Researcher: The target is a bacterial glutaredoxin domain-containing protein: MSNFKNIVLYRMVTPEKVCPYGLKAKALFEQKGWSFEDNHLKTRAETDAFKAKYNLQTTPLIFIDGKQIGGYSDLLEFLGEK

The starting binder is this nanobody, numbered sequentially along its chain: EVQLVESGGGLVQPGGSLRLSCAASGFTSSIDMMAWYRQAPGKGRELVAGILSSGYAEYADSVKGRFTISRDNAKNTLYLQMNSLRPEDTAVYYCAATLKTDGDYDDPPYYWGQGTLVTVSS

This is the structural model for those sequences.
Amino acid sequence: MSNFKNIVLYRMVTPEKVCPYGLKAKALFEQKGWSFEDNHLKTRAETDAFKAKYNLQTTPLIFIDGKQIGGYSDLLEFLGEK
Amino acid sequence: EVQLVESGGGLVQPGGSLRLSCAASGFTSSIDMMAWYRQAPGKGRELVAGILSSGYAEYADSVKGRFTISRDNAKNTLYLQMNSLRPEDTAVYYCAATLKTDGDYDDPPYYWGQGTLVTVSS
């Protein structure tokens, strides 16, 4: 695995729910010891608007070195992990 | 049917400790994430701490260093050790859980317990 310079995570964290897959992505980055920017989508409405902006079916959304990777399952595929 | 039952709430003086438990039963599939939420009088519900089945935990800033979340995957039981309690920790504490899904979803259904009251007062 290459050493990544810039990782950005967008994930839903609201008073009603925390996205389990967003938390799993955060956990993976911390397990790897990789620095990342952790951006919270704080309401369902904000999350839905974000999904529409990036044409996403779900969150989280992950960027690595400026490249849009996708969600948690896409991250695992990108890293060669199952 | 999925059921979550909290216990361990009560009245405690500031600086005291309590340990909350949540017994989960009736599952048709594996539990994914478990969490503690709380709702203080006149306030909205807020996340206190969440924990993945791996044991990875996340805490609200207001409780970091004072509260510890843990879970026993074999017993499907969630715990919250609350130390150095303050009057602002007074709330009904709710256990929550999500089940694993076949794919990534950011709006999975949450299951909730009935809550257990914690009162921190002199």

Modeller: Every structure and outcome here reflects how a prediction model sees the interface, and none is measured in a lab.

Researcher: The first variant carries T101Y and D107W in the binder's CDR3. What happens?

Modeller: Predicted binding is about the same. Tyr101 keeps a hydrogen bond to target Tyr21 and also rests against it. Trp107 trades a salt bridge with target Lys17 for a backbone hydrogen bond to it and packing against target Met12, Lys17 and Arg44. Binder Asp106 loses its salt bridge to that arginine, so gains and losses may cancel. The starting design remains the incumbent.

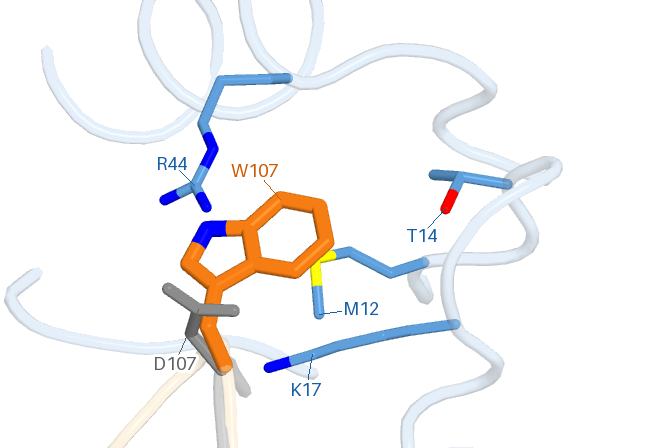
D107W beside target Met12, Lys17 and Arg44, with the old side chain gray, the new one orange and target residues blue. These views use one predicted model apiece and draw its polar contacts as dashes; the discussion ignores those that don't recur across predictions.

Researcher: What about S30R in CDR1?

Modeller: The model sees little difference. Neither serine nor arginine holds a steady contact with the target, which probably explains why the added charge goes unused. The incumbent stays.

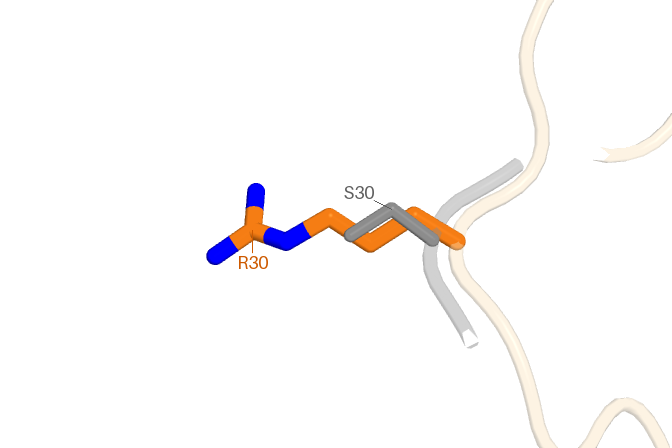
S30R, with no target residue close enough to be drawn.

Researcher: And Y56N in CDR2?

Modeller: That is a predicted loss, so it is dropped. Binder Tyr56 lies along a target helix, against Leu23, Lys26, Ala27 and Glu30, and hydrogen-bonds to that glutamate. Asparagine keeps only the Ala27 contact and bonds to target Gln31, apparently too little to replace what the tyrosine provides.

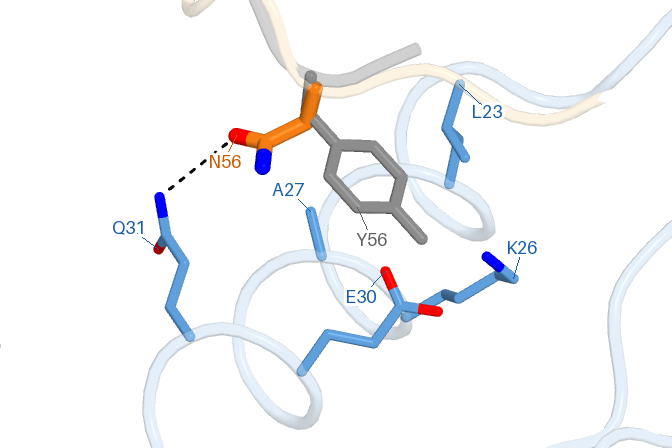
Y56N with target Leu23, Lys26, Ala27, Glu30 and Gln31.

Researcher: How does Y56T fare together with D107W?

Modeller: It comes out level in the prediction, and neither substitution is kept. Thr56 retains target Leu23 and Ala27, while Trp107 again meets target Met12, Lys17 and Arg44. Threonine's methyl group may suit the helix better than asparagine's amide, or the tryptophan may offset a loss.

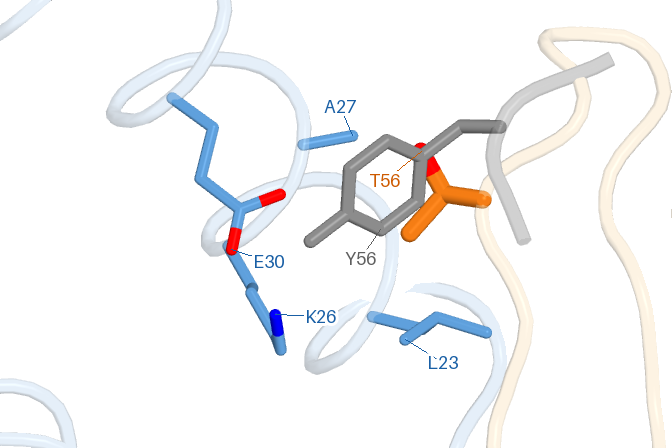
Y56T with target Leu23, Lys26, Ala27 and Glu30.

Researcher: What do Y105S and Y110Q do in CDR3?

Modeller: This variant is more likely to bind, by the model. Binder residue 105 only grazes the target around Cys19, Tyr21 and Thr58, whether tyrosine or serine. Gln110 stays against target Lys17, but bonds to the backbone of target Glu16 where tyrosine bonds to that of Val18. Shedding an underused ring or moving that bond could help, though the effects cannot be separated. Both substitutions enter the incumbent.

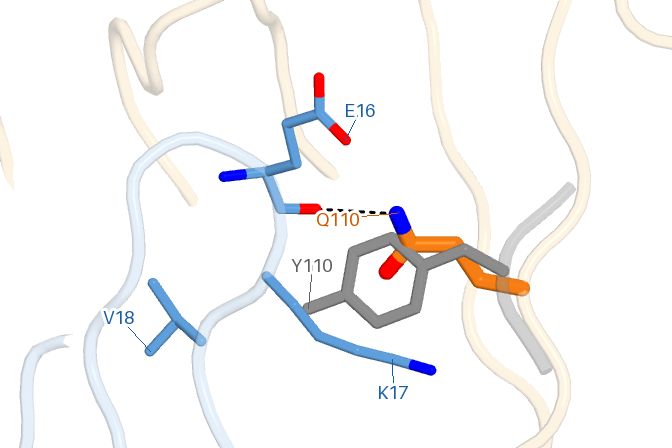
Y110Q with target Glu16, Lys17 and Val18.

Researcher: Suppose Y56H is combined with the reversal Q110Y.

Modeller: The modelled interaction gets much weaker. His56 preserves the hydrogen bond to target Glu30 but leaves target Leu23, and Tyr110 swaps the target Glu16 backbone for Val18 again. Losing Leu23 echoes Y56N, although either substitution could be responsible. The incumbent keeps Tyr56 and Gln110.

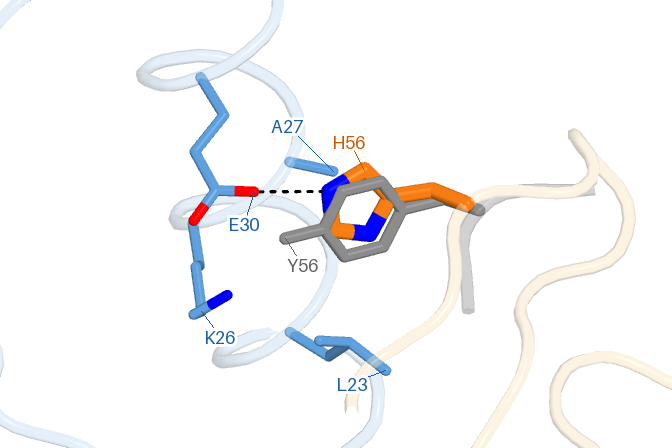
Y56H with target Leu23, Lys26, Ala27 and Glu30.

Researcher: What about D32N in CDR1 with D107E?

Modeller: It is a large predicted loss, and neither is kept. Neutral Asn32 touches target Pro20 but has only a hydrogen bond to target Lys24 in place of a salt bridge. The incumbent's Asp107 pairs with target Lys17 and Arg44, whereas the longer Glu107 hardly engages them. Both charge and reach seem to matter, even in conservative substitutions.

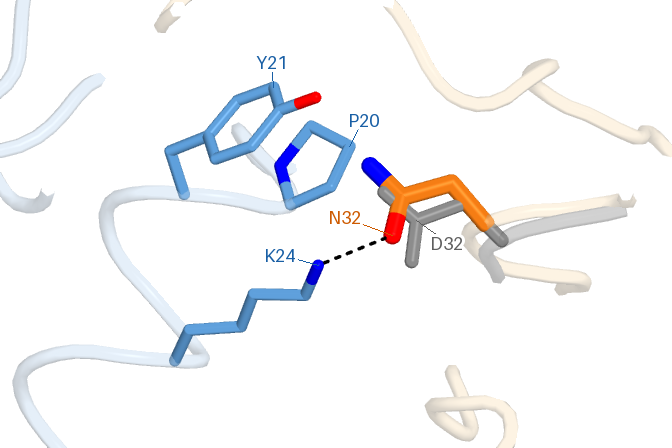
D32N with target Pro20, Tyr21 and Lys24.

Researcher: And D104T alone, in CDR3?

Modeller: The model finds it less likely to bind. Binder Asp104 nestles against target Tyr21, Tyr72 and Ser73, hydrogen-bonding to the backbone of the latter two and to the serine side chain. Aspartate often suits such sites at the start of a helix. Threonine has no stable contact, and binder Asp106 also loses its bonds to target Thr59. Asp104 stays.

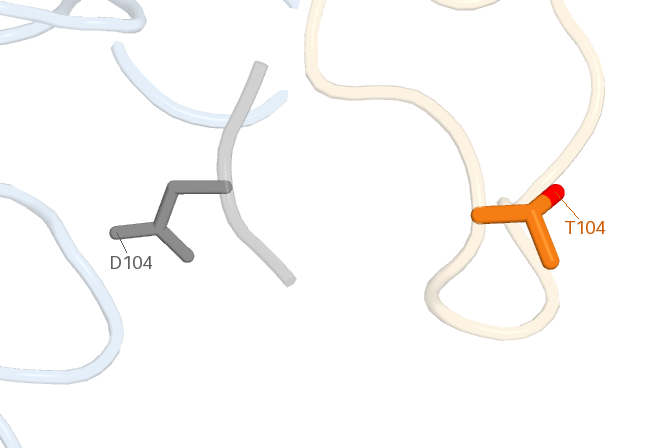
D104T, with the old binder laid onto the new pose and no target residue near enough to be drawn.

Researcher: What comes of T101F with D104F?

Modeller: Predicted binding falls sharply, so both are set aside. Phe101 merely brushes target Tyr21, without the earlier backbone hydrogen bond. Phe104 gives up the aspartate's network and skims target Thr58. The rings apparently find too little packing to repay the lost polar contacts.

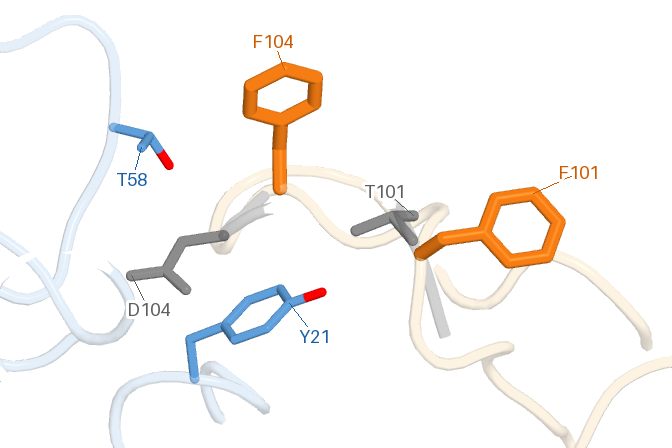
D104F and T101F with target Tyr21 and Thr58, the old binder laid onto the new pose.

Researcher: How does S105D compare?

Modeller: It is far less likely to bind, by the model. Asp105 makes more contact than serine, pressing against target Cys19 and Tyr21 and forming a backbone hydrogen bond to target Lys17. However, binder Thr101 and Asp104 lose contacts with Tyr21, and Asp104 loses its bond to the target Tyr72 backbone. Another charge in this acidic loop may unsettle its neighbours. Ser105 stays.

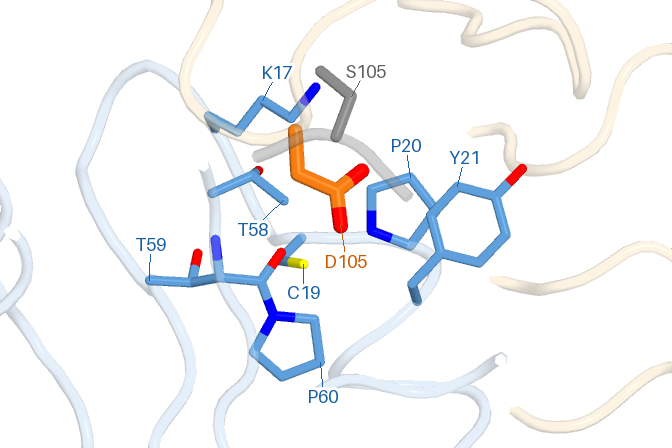
S105D with target residues including Lys17, Cys19, Tyr21 and Thr59.

Researcher: And D104L?

Modeller: The modelled interaction weakens, leaving the incumbent unchanged. Leucine's side chain cannot hydrogen-bond to target Tyr72 or Ser73, and it only grazes target Thr58. Since it is fairly close to aspartate in shape, this suggests that the site favors the carboxylate itself.

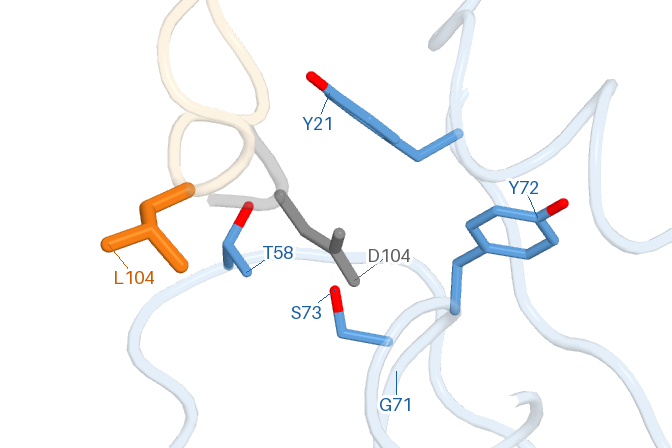
D104L with target Tyr21, Thr58, Gly71, Tyr72 and Ser73.

Researcher: What about L52T in CDR2 with S105T?

Modeller: The predicted loss is large, and neither carries forward. In the incumbent, Leu52 leans on target Leu23 and Lys24, while Ser105 makes only light contact. The model cannot place this variant reliably, so its contacts cannot explain the result.

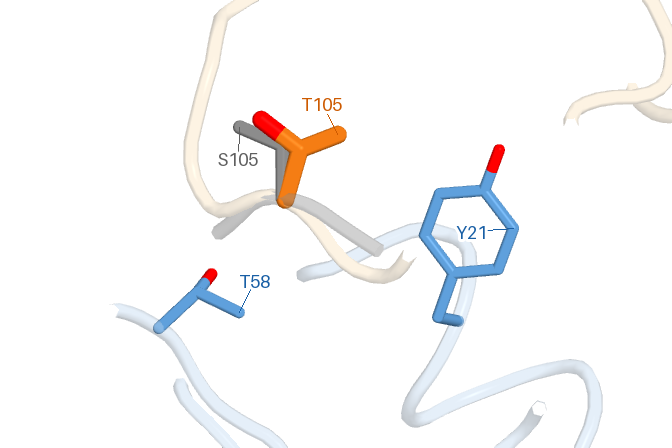
S105T with target Tyr21 and Thr58.

Researcher: What does K100N do in CDR3?

Modeller: It makes binding less likely in the model. Asn100 gains a hydrogen bond to target Tyr21, which lysine scarcely reaches. Yet binder Asp104 loses its packing against that tyrosine, and binder Asp106 loses hydrogen bonds to target Arg44 and Thr59. Those losses may outweigh the local gain, and Lys100 stays.

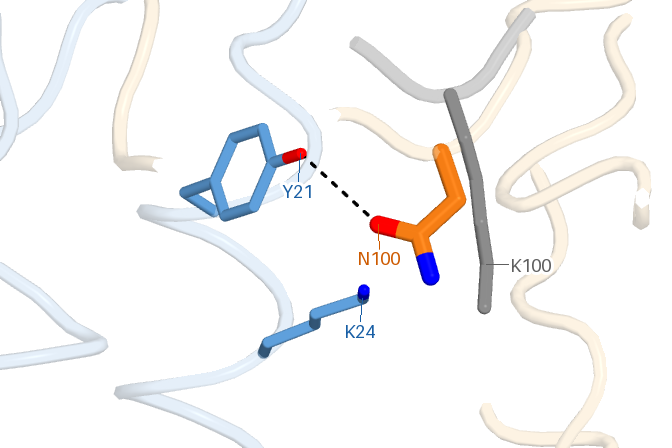
K100N with target Tyr21 and Lys24.

Researcher: How about D104Y with D106F?

Modeller: The modelled interaction becomes far weaker. Binder Asp106 forms salt bridges with target Arg44 and Lys51 and hydrogen bonds with target Thr59, all of which phenylalanine forfeits. Tyr104 leaves the target Ser73 site, both rings settle against target Thr58, and binder Asp107 loses its salt bridges too. This basic, polar patch appears to prefer the aspartates, which are retained.

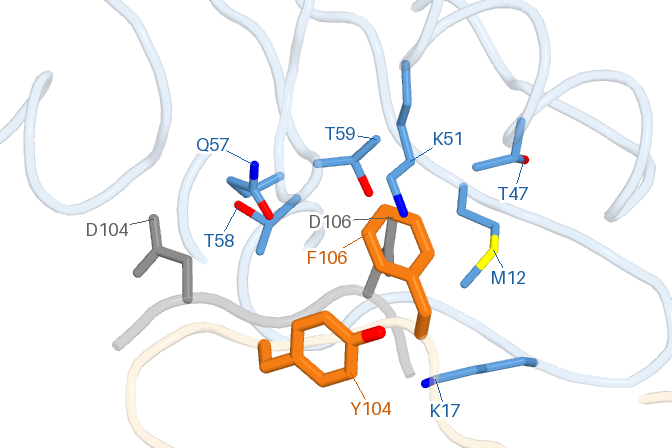
D106F and D104Y with target residues including Lys17, Lys51, Thr58 and Thr59.

Researcher: And M33L in CDR1?

Modeller: That is a predicted gain, and Leu33 joins the incumbent. Methionine touches target Val18, Pro20 and Leu23; leucine keeps the first two, while binder Asp106 adds packing against target Lys51. A less flexible hydrophobic side chain may fit better, but the contacts offer no clear explanation.

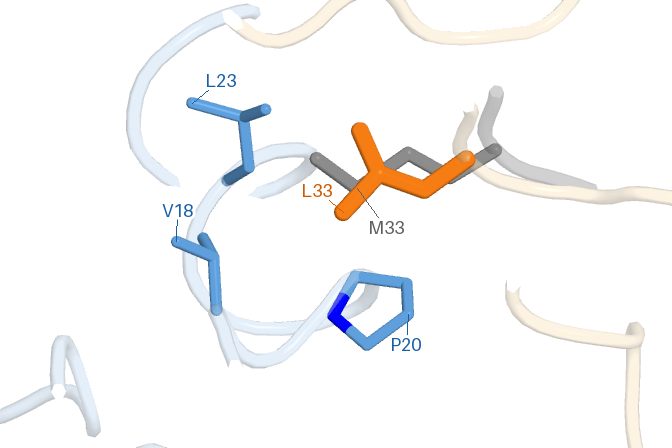
M33L with target Val18, Pro20 and Leu23.

Researcher: What happens with E58R in CDR2 plus S105D?

Modeller: The model predicts a loss. Reversing the charge at binder position 58 removes salt bridges to target Arg11 and Lys26. The pose shifts, with Arg58 bonding to the target backbone at Thr14, Lys17 and Val18, and Asp105 at Met12, Tyr21, Gly22 and Thr59. Binder Tyr37 and Leu52 lose packing, and the new bonds seem not to compensate. Neither substitution is kept.

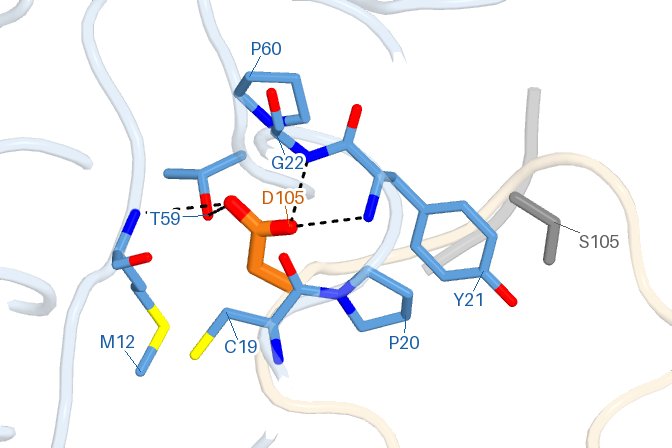
S105D with target residues including Met12, Cys19, Tyr21 and Thr59, the old binder laid onto the new pose.

Researcher: What about D32F with Q110D?

Modeller: Binding is expected to be much weaker, so the incumbent stands. Phe32 lies against target Pro20, Tyr21 and Lys24 but loses the salt bridge to that lysine. Asp110 gains one to target Lys17 while losing the bond to the target Glu16 backbone. As with D32N, removing the charge at 32 may be costly, but neither variant isolates it.

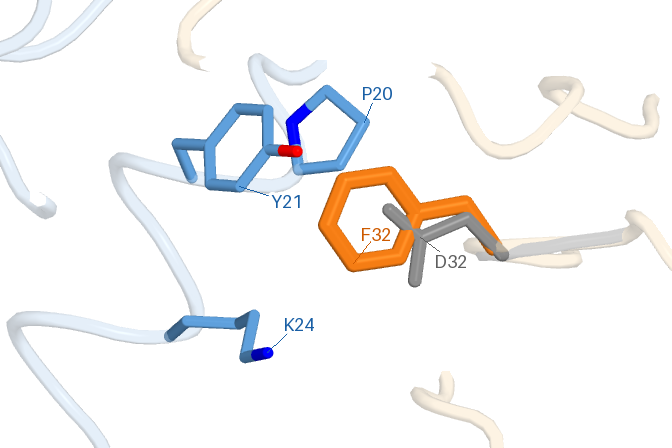
D32F with target Pro20, Tyr21 and Lys24.

Researcher: And P108G with P109R in CDR3?

Modeller: The modelled interaction gets stronger, and both are kept. Gly108 preserves the backbone hydrogen bond to target Lys17 but gives up target Pro20, and binder residue 109 has no lasting contact either way. Binder Thr101 and Asp104 also shed some contacts, so the contacts do not explain the gain. Removing adjacent prolines might let the loop settle more easily.

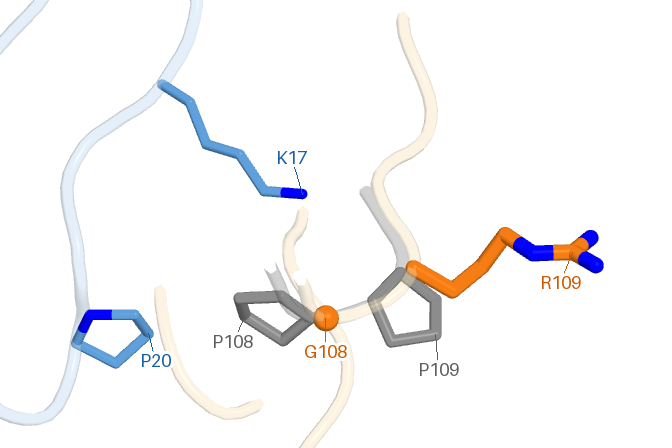
P108G and P109R with target Lys17 and Pro20.

Researcher: Which design is best overall?

Modeller: The one carrying M33L, Y105S, P108G, P109R and Y110Q. By the model it is far more likely to bind than the start, and its interface is confidently predicted. Its sequence is: EVQLVESGGGLVQPGGSLRLSCAASGFTSSIDLMAWYRQAPGKGRELVAGILSSGYAEYADSVKGRFTISRDNAKNTLYLQMNSLRPEDTAVYYCAATLKTDGDSDDGRQYWGQGTLVTVSS

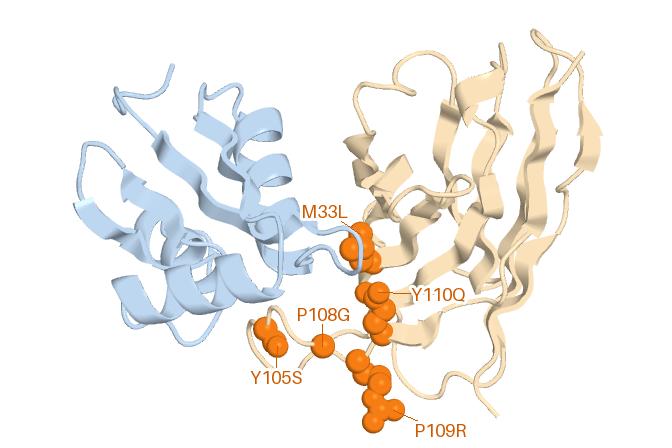
The final complex, with the target pale blue, the binder pale orange and side chains that differ from the start as orange spheres.

Researcher: What does this target want from a binder?

Modeller: The predictions favor well-placed acidic side chains. In CDR3, Asp104 bonds to target Ser73, Asp106 to target Arg44, Lys51 and Thr59, and Asp107 to target Lys17 and Arg44. Binder Asp32 pairs with target Lys24, and binder Glu58 with target Arg11 and Lys26. Of these, only Asp104 is supported by single substitutions, and Asp107 can give way to tryptophan in the pairs tried.

They also favor hydrophobic cover over target Val18, Pro20 and Leu23, supplied by binder Leu33, Leu52 and Tyr56. Within CDR3, small Ser105 with polar Gln110, and Gly108 with Arg109, are favored as pairs.

They argue against threonine or hydrophobic residues at binder position 104, asparagine at 56 or 100, aspartate at 105, and combinations that remove the acids at 32, 58 or 106. A new local contact tends to bring no predicted gain when it loosens the surrounding CDR3 network.